Q: The target is a DUF397 domain-containing protein from Nocardia: MSTWFKSTFSGGEKTCVEVAHRSDAVLIRDSKYTGRDADQPIITVPPVDWPAFLSLAAAGDSGIVNDELSLTVYASGNAVIACGETSLAYNAEEWEAFAKGIAAGEFDRL

The starting antibody Fv, numbered sequentially along each chain, is: VH: QVQLVQSGAEVKKPGASVKVSCKAFGYTFTKHLIHWVRQAPGQGLEWVGWIRPITGRTNYAQKFQGRVTMTRDTSISTAYMELSRLRSDDTAVYYCARFNLETMALDIWGQGTMVTVSS VL: DIQMTQSPSSVSASVGDRVTIACRASESVEILLNWYQQRPGKAPQLLIYAADVLHSGVPSRFSGSGSGTDFTLTINSLQPEDFATYYCQQALKMPVTFGGGTKLEIK

Predicted structure:
Amino acid sequence: MSTWFKSTFSGGEKTCVEVAHRSDAVLIRDSKYTGRDADQPIITVPPVDWPAFLSLAAAGDSGIVNDELSLTVYASGNAVIACGETSLAYNAEEWEAFAKGIAAGEFDRL
Amino acid sequence: QVQLVQSGAEVKKPGASVKVSCKAFGYTFTKHLIHWVRQAPGQGLEWVGWIRPITGRTNYAQKFQGRVTMTRDTSISTAYMELSRLRSDDTAVYYCARFNLETMALDIWGQGTMVTVSS
Amino acid sequence: DIQMTQSPSSVSASVGDRVTIACRASESVEILLNWYQQRPGKAPQLLIYAADVLHSGVPSRFSGSGSGTDFTLTINSLQPEDFATYYCQQALKMPVTFGGGTKLEIK
């Protein structure tokens, strides 16, 4: 059973990057979403690519992780995760909390 | 020098097909997307779709679904857009443009290909 | 689809003037708003990305601002080469959508 979680550096009521670990994937979504649950955009990351994605995010770098998955980080601190037809955009506060969580090991899969 | 070079102008009759090419120079072709955007005479910009060159995955605007096919040949760094069952209102300049995944913007545009559909 | 509305649709101005062009999105696009310049008979060119970042080689008289739904392109001290059509474009959601354009003409 996968449970969505966020960085401990996000305030309880703040919008954020949400992550869920599954045996066959890591899922990413945006807590800002307010539509129907069935329609919520979700990015699926193969487990083998998760460390490379975290490395890129922790470095504050834009880059391509695999054939379908990329990360764009702007000087403003805003970020976009794109995979196939799906994009998730995060403001600077959301992304900073996520990056701090990465640095603290909170999103490691092991 | 980073650039996109498109094939020359085409004149077609209604019902025909056209295939426009877009050759990339000066960057790793498979690193970014190619978008296709058209502009009818005196009109604004209209998105047609994109192709991801590394995988060949495409996304088409609903208006063109079923009539457009986007392909690429990575060995020659070239993208293609084919539009079938042409109508007079398909008369436009067709642009290819690189969507730079580091900026999320169309930062390099081809020179455009005029496609004229007339009886 | 996210609708992009530009205003005004056209503006007449003189060399040296300051011009402001507005772009409104039907729903938030965060900062994923780009501006393009299209001179007559030419392909569009990227001017500003991420709402306020000047593309390489773009003169500092151009500036962008805004986030969410309301965005502005400002041109200070217009030059002869600035008489062109300007388009905004959101890059957050598919399909990618453009504003209707603002034609800047010499008075």

A: Nothing here is measured in a lab; both the structures and the outcomes are computer predictions.

Q: The first round is VH I54→Y in CDR-H2, where isoleucine rests against target D67. Does binding get worse or better?

A: Worse, most likely. The variant has no reliable predicted pose, perhaps because the ring is too bulky beside that target loop. The start remains the working design.

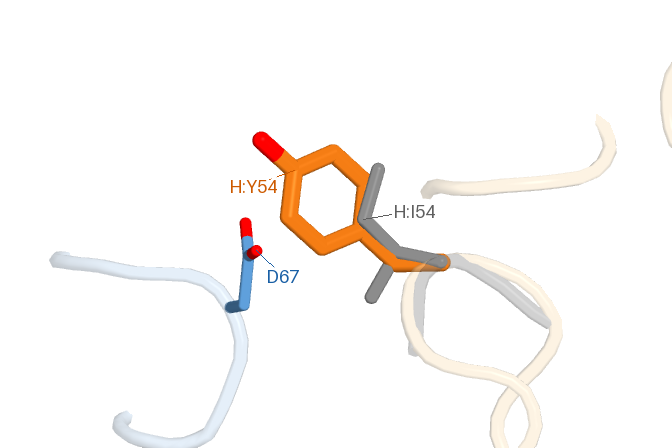
VH I54→Y is overlaid on the earlier pose near target D67, with the old side chain gray, the new one orange and target residues blue. Only one of the repeated predictions is pictured each time, with dashes for its possible hydrogen bonds; the text goes by what most predictions agree on, which may be fewer bonds.

Q: VL I31 in CDR-L1 touches target Y74 and N78. Does the I31→F variant lose affinity?

A: No, it gains a great deal of predicted affinity and becomes the working design. Phenylalanine keeps those contacts and reaches target V80 and A89, while VH M104 also meets V80. The broad ring probably covers this largely hydrophobic strand surface more fully.

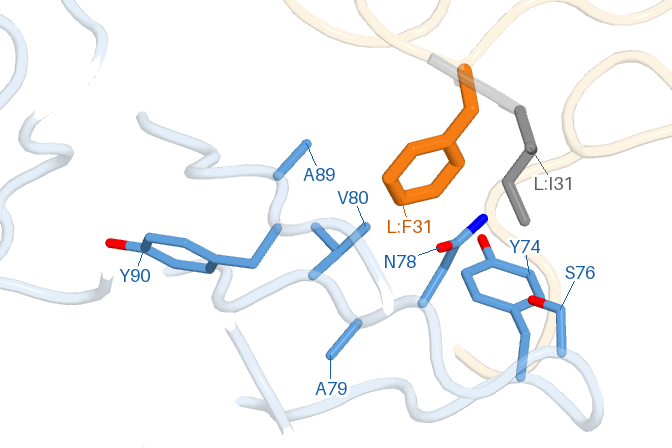
VL I31→F is shown with target Y74, N78, V80 and A89.

Q: VH K31 in CDR-H1 grazes target I64, and VH R52 in CDR-H2 lies against target E68, forming a salt bridge. Does K31→W/R52→H help or hurt?

A: It hurts, by prediction. Tryptophan still only brushes I64, and histidine trades the E68 contacts for a hydrogen bond to the target D67 backbone. The lost charge pair may matter, but this round cannot separate the mutations.

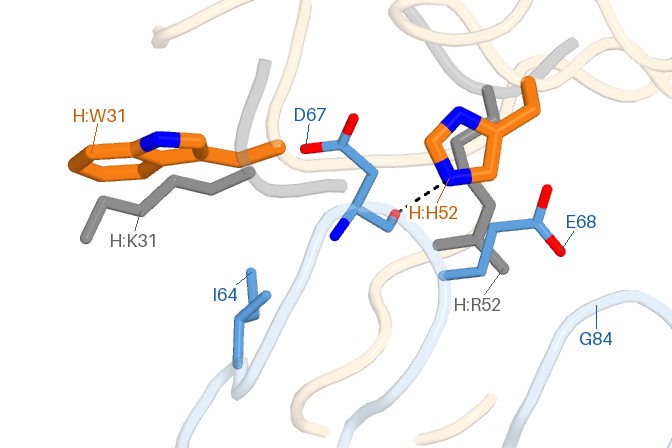
VH K31→W/R52→H is shown with target I64, D67, E68 and G84.

Q: VH T103 in CDR-H3 hydrogen-bonds through its backbone to target Y74. Is binding worse or better with T103→I?

A: Most likely neither. The bond persists, presumably because it does not depend on the side chain. The working design keeps threonine.

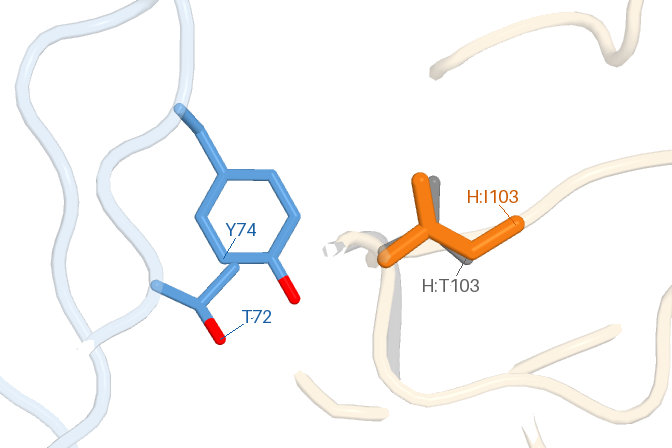
VH T103→I is shown with target T72 and Y74.

Q: VL L92 in CDR-L3 sits against target S87. Does L92→D cost affinity?

A: Yes, predicted affinity falls sharply, and no dependable pose emerges. Aspartate removes nonpolar surface and may put a charge where shedding water is costly.

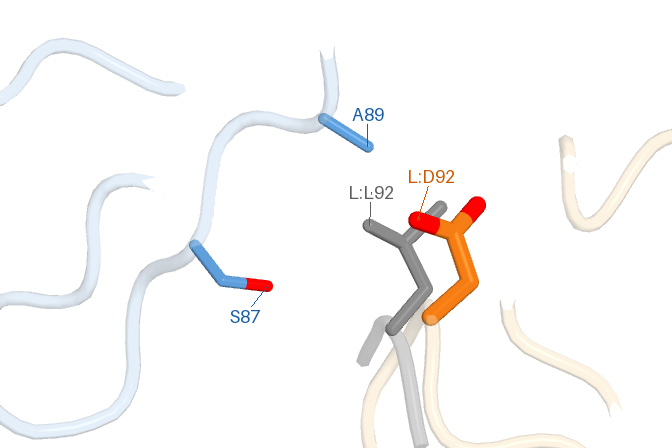
VL L92→D is shown with target S87 and A89.

Q: VL L32 in CDR-L1 contacts target V80. Does L32→I help or hurt?

A: It is predicted to hurt. Isoleucine still touches V80, but VH R52 loses its salt bridge to target E68, and VH I54 loses contact with target D67. Branching nearer the backbone may shift how the whole Fv sits.

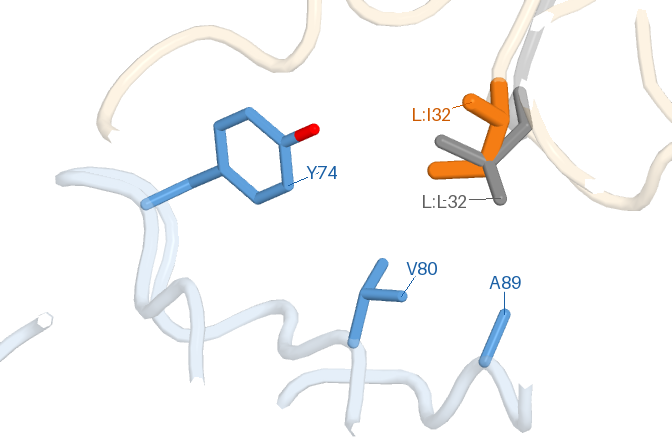
VL L32→I is shown with target Y74, V80 and A89.

Q: Can you tell me whether binding gets worse or better with VH R52→H alone, replacing the arginine paired with target E68?

A: Worse, most likely. Histidine again bonds to the target D67 backbone instead. VL F31 picks up target A79, while VH M104 loses target T72. This mutation is a setback even without VH K31→W, probably because short, mostly neutral histidine cannot match arginine's reach and charge.

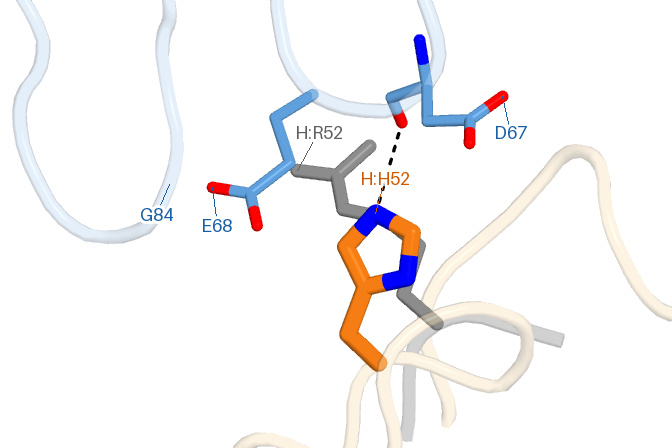
VH R52→H is shown with target D67, E68 and G84.

Q: VL F31 covers target Y74, N78, V80 and A89. Does the F31→S variant lose affinity?

A: Yes, a large loss is predicted, and the binder can no longer be placed with confidence. Small, polar serine probably leaves that patch uncovered.

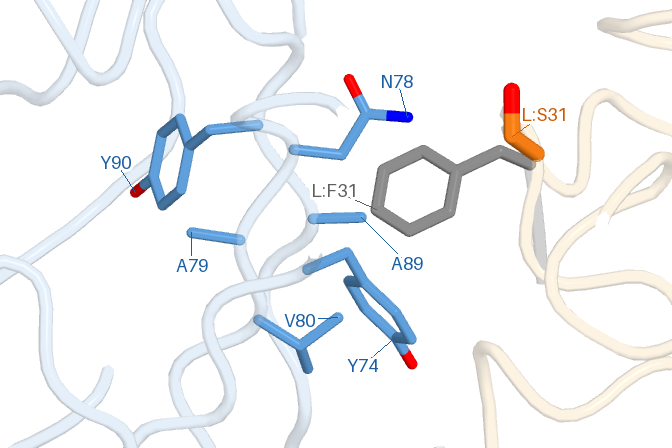
VL F31→S is overlaid on the earlier pose near target Y74, N78, V80 and A89.

Q: VH R57 in CDR-H2 forms a salt bridge with target E68, and VH M104 in CDR-H3 touches target T72 and V80. Does R57→Y/M104→F help or hurt?

A: It helps in the prediction, and both mutations enter the working design. Tyrosine lies against E68 without a charge pair, and VH R52 loses its bridge there too. Phenylalanine contacts target V80, A82 and S87. Better packing may outweigh the lost bridges, though neither mutation can be credited alone.

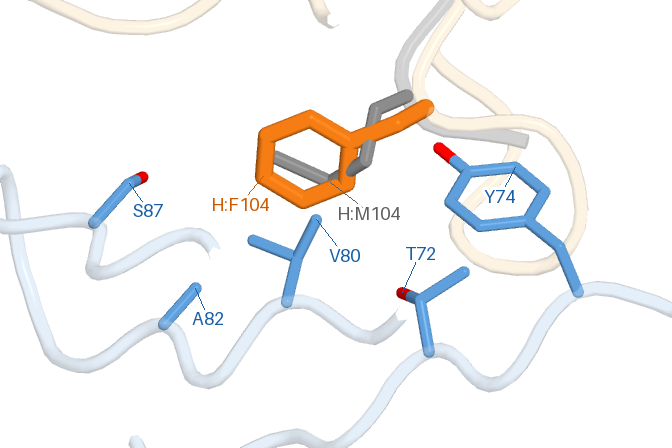
VH M104→F is shown with target T72, V80, A82 and S87.

Q: VL A50 in CDR-L2 lies against target Y74. Does binding get worse or better with A50→F?

A: Much worse, most likely, with no trustworthy pose. The space beside Y74 seems to fit a methyl group but not another ring.

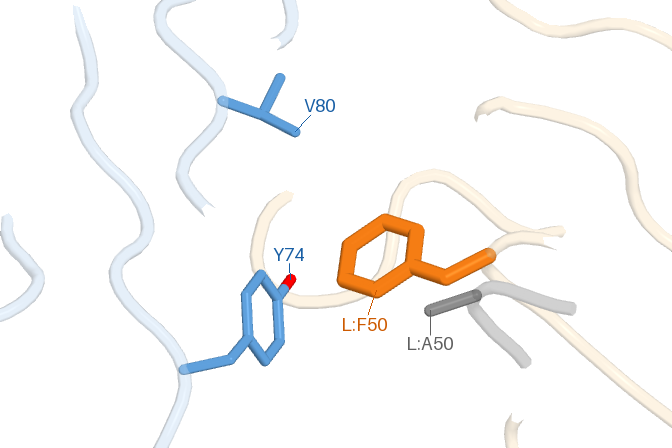
VL A50→F is shown with target Y74 and V80.

Q: VH W50 in CDR-H2 rests on target E85, and VL L32 on target V80. Does VH W50→K/VL L32→W lose affinity?

A: Yes, the computed loss is large, and the pose is uncertain. Lysine could in principle pair with E85, but it gives up a broad ring, while the new tryptophan may crowd V80. Either could be responsible.

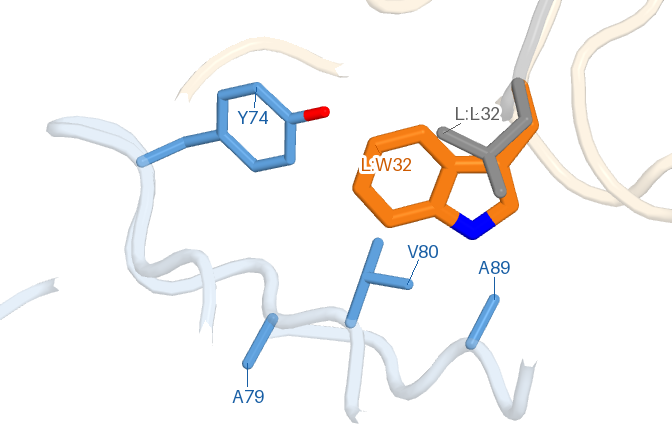
VL L32→W is overlaid on the earlier pose near target Y74, V80 and A89.

Q: VH I54 touches target D67, and VL L92 touches target S87. Does VH I54→R/VL L92→W help or hurt?

A: It is expected to hurt badly. No convincing pose appears, despite the possible attraction between arginine and D67. Both replacements are larger and may not fit, but their effects cannot be told apart.

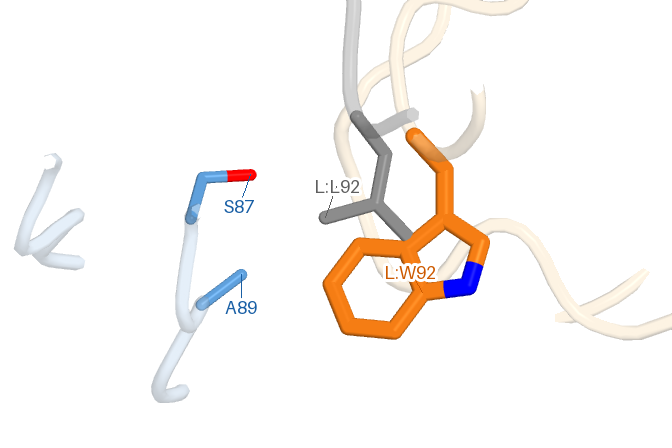
VL L92→W is shown with target S87 and A89.

Q: VL F31→L puts leucine in place of the ring over target Y74, N78, V80 and A89. Is binding worse or better?

A: Far worse, most likely, and the binder has no settled placement. Taken with isoleucine and serine, this suggests that the patch needs the ring's size and flat shape as well as its hydrophobicity.

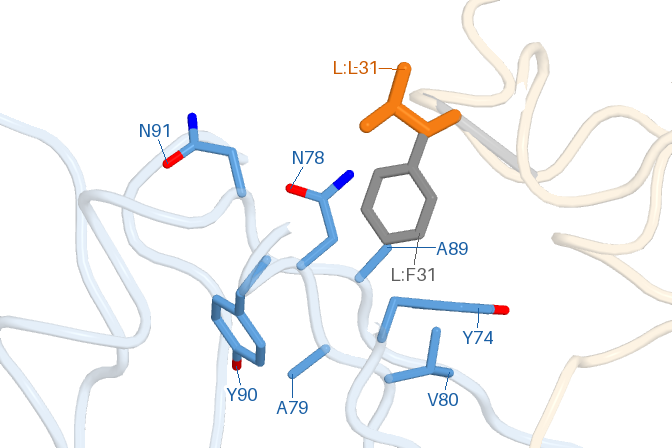
VL F31→L is overlaid on the earlier pose near target Y74, N78, V80 and A89.

Q: VL F31→Y/L32→P changes that same ring and its neighbor on target V80. Does the variant lose affinity?

A: Yes, modelled affinity drops steeply, with no reliable pose. Proline may distort CDR-L1, or the added hydroxyl may suit the patch poorly. Tyrosine alone cannot be judged from this pair.

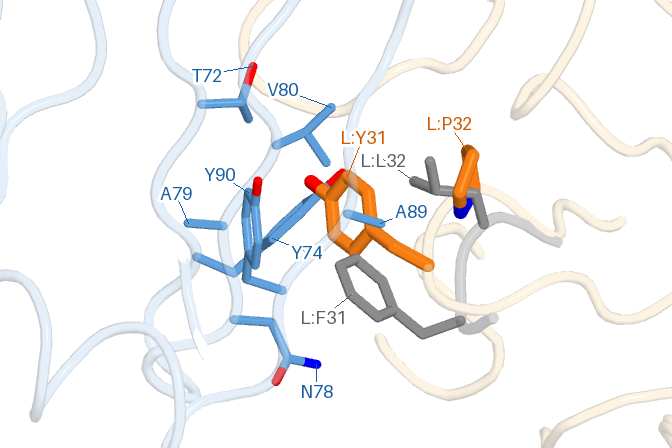
VL F31→Y/L32→P is overlaid on the earlier pose near target Y74, N78, V80 and A89.

Q: VH L101 in CDR-H3 touches target I64, and its backbone hydrogen-bonds to target T72. Does L101→E help or hurt?

A: It hurts greatly in the prediction, leaving the pose unresolved. A carboxylate is probably a poor partner for nonpolar I64.

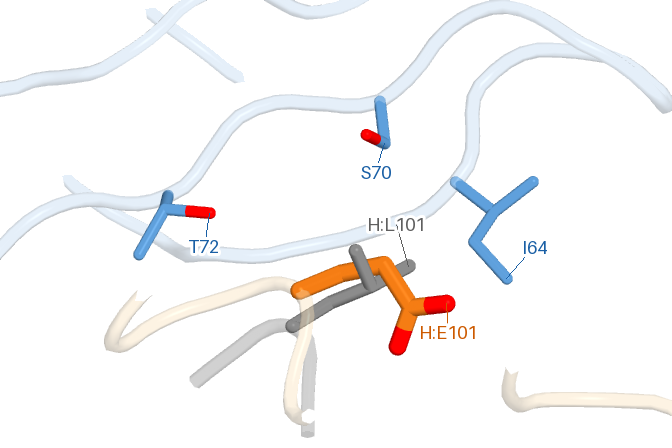
VH L101→E is overlaid on the earlier pose near target I64, S70 and T72.

Q: VL L32 meets target V80, and VL M94 in CDR-L3 meets target E85. Does binding get worse or better with L32→F/M94→L?

A: Much worse, most likely. The ring may crowd V80, or branched leucine may fit less well than flexible methionine. Without a credible pose, the contacts cannot settle which.

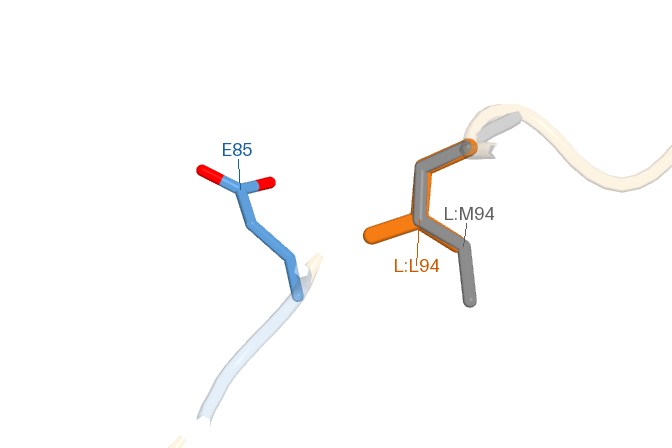
VL M94→L is overlaid on the earlier pose near target E85.

Q: VH L101→F replaces the leucine that touches target I64 and bonds through its backbone to target T72. Is affinity lost?

A: No, predicted affinity rises, and this becomes the working design. Phenylalanine keeps both interactions and extends to target S62 and G63. Glycine has no side chain, which may let the ring lie close while keeping a nonpolar partner for I64.

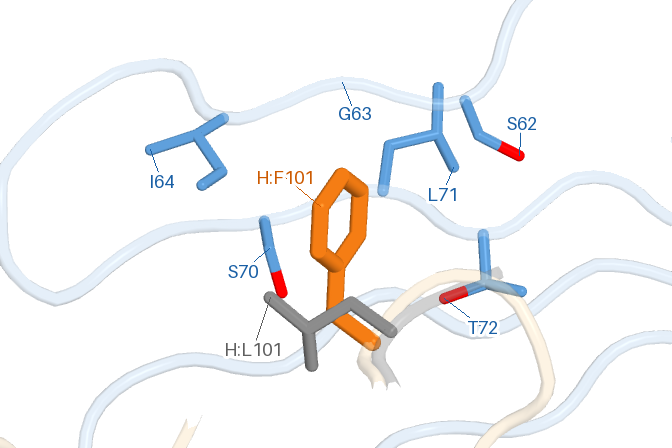
VH L101→F is shown with target S62, G63, I64 and T72.

Q: Which design ranks best overall?

A: The one carrying VH R57→Y/L101→F/M104→F and VL I31→F. It has a confidently modelled interface and is predicted to bind far better than the start: VH: QVQLVQSGAEVKKPGASVKVSCKAFGYTFTKHLIHWVRQAPGQGLEWVGWIRPITGYTNYAQKFQGRVTMTRDTSISTAYMELSRLRSDDTAVYYCARFNFETFALDIWGQGTMVTVSS VL: DIQMTQSPSSVSASVGDRVTIACRASESVEFLLNWYQQRPGKAPQLLIYAADVLHSGVPSRFSGSGSGTDFTLTINSLQPEDFATYYCQQALKMPVTFGGGTKLEIK

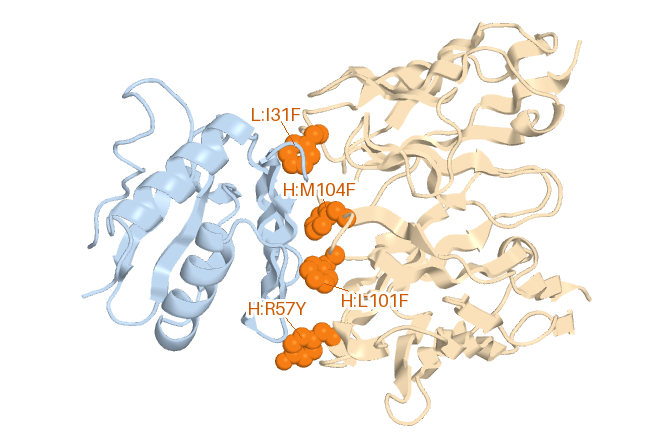
The whole final complex shows the target in pale blue and the binder in pale orange, with side chains that differ from the start as orange spheres.

Q: What does this target want from a binder?

A: The predictions favor aromatic rings at particular places along its strands. The clearest cases are VL F31 over target Y74, N78, V80 and A89, and VH F101 over target S62, G63 and I64. VH F104, on target V80, A82 and S87, is favored together with VH Y57, on target E68.

Around those rings, the predictions prefer small VL A50 and leucines at VL 32 and 92. The backbones of VH 101 and 103 hydrogen-bond to target T72 and Y74, and VH 103 accepts threonine or isoleucine. At the target's acidic D67 and E68 loop, VH R52 and I54 are best retained, although not every salt bridge there appears essential.

The predictions argue against acidic side chains at VL 92 or VH 101, smaller ones at VL 31, and rings at VL 50 or VH 54. Rings or proline at VL 32, tryptophan at VL 92, and the replacements tried at VH W50 and VL M94 also look risky, though that evidence comes only from paired mutations.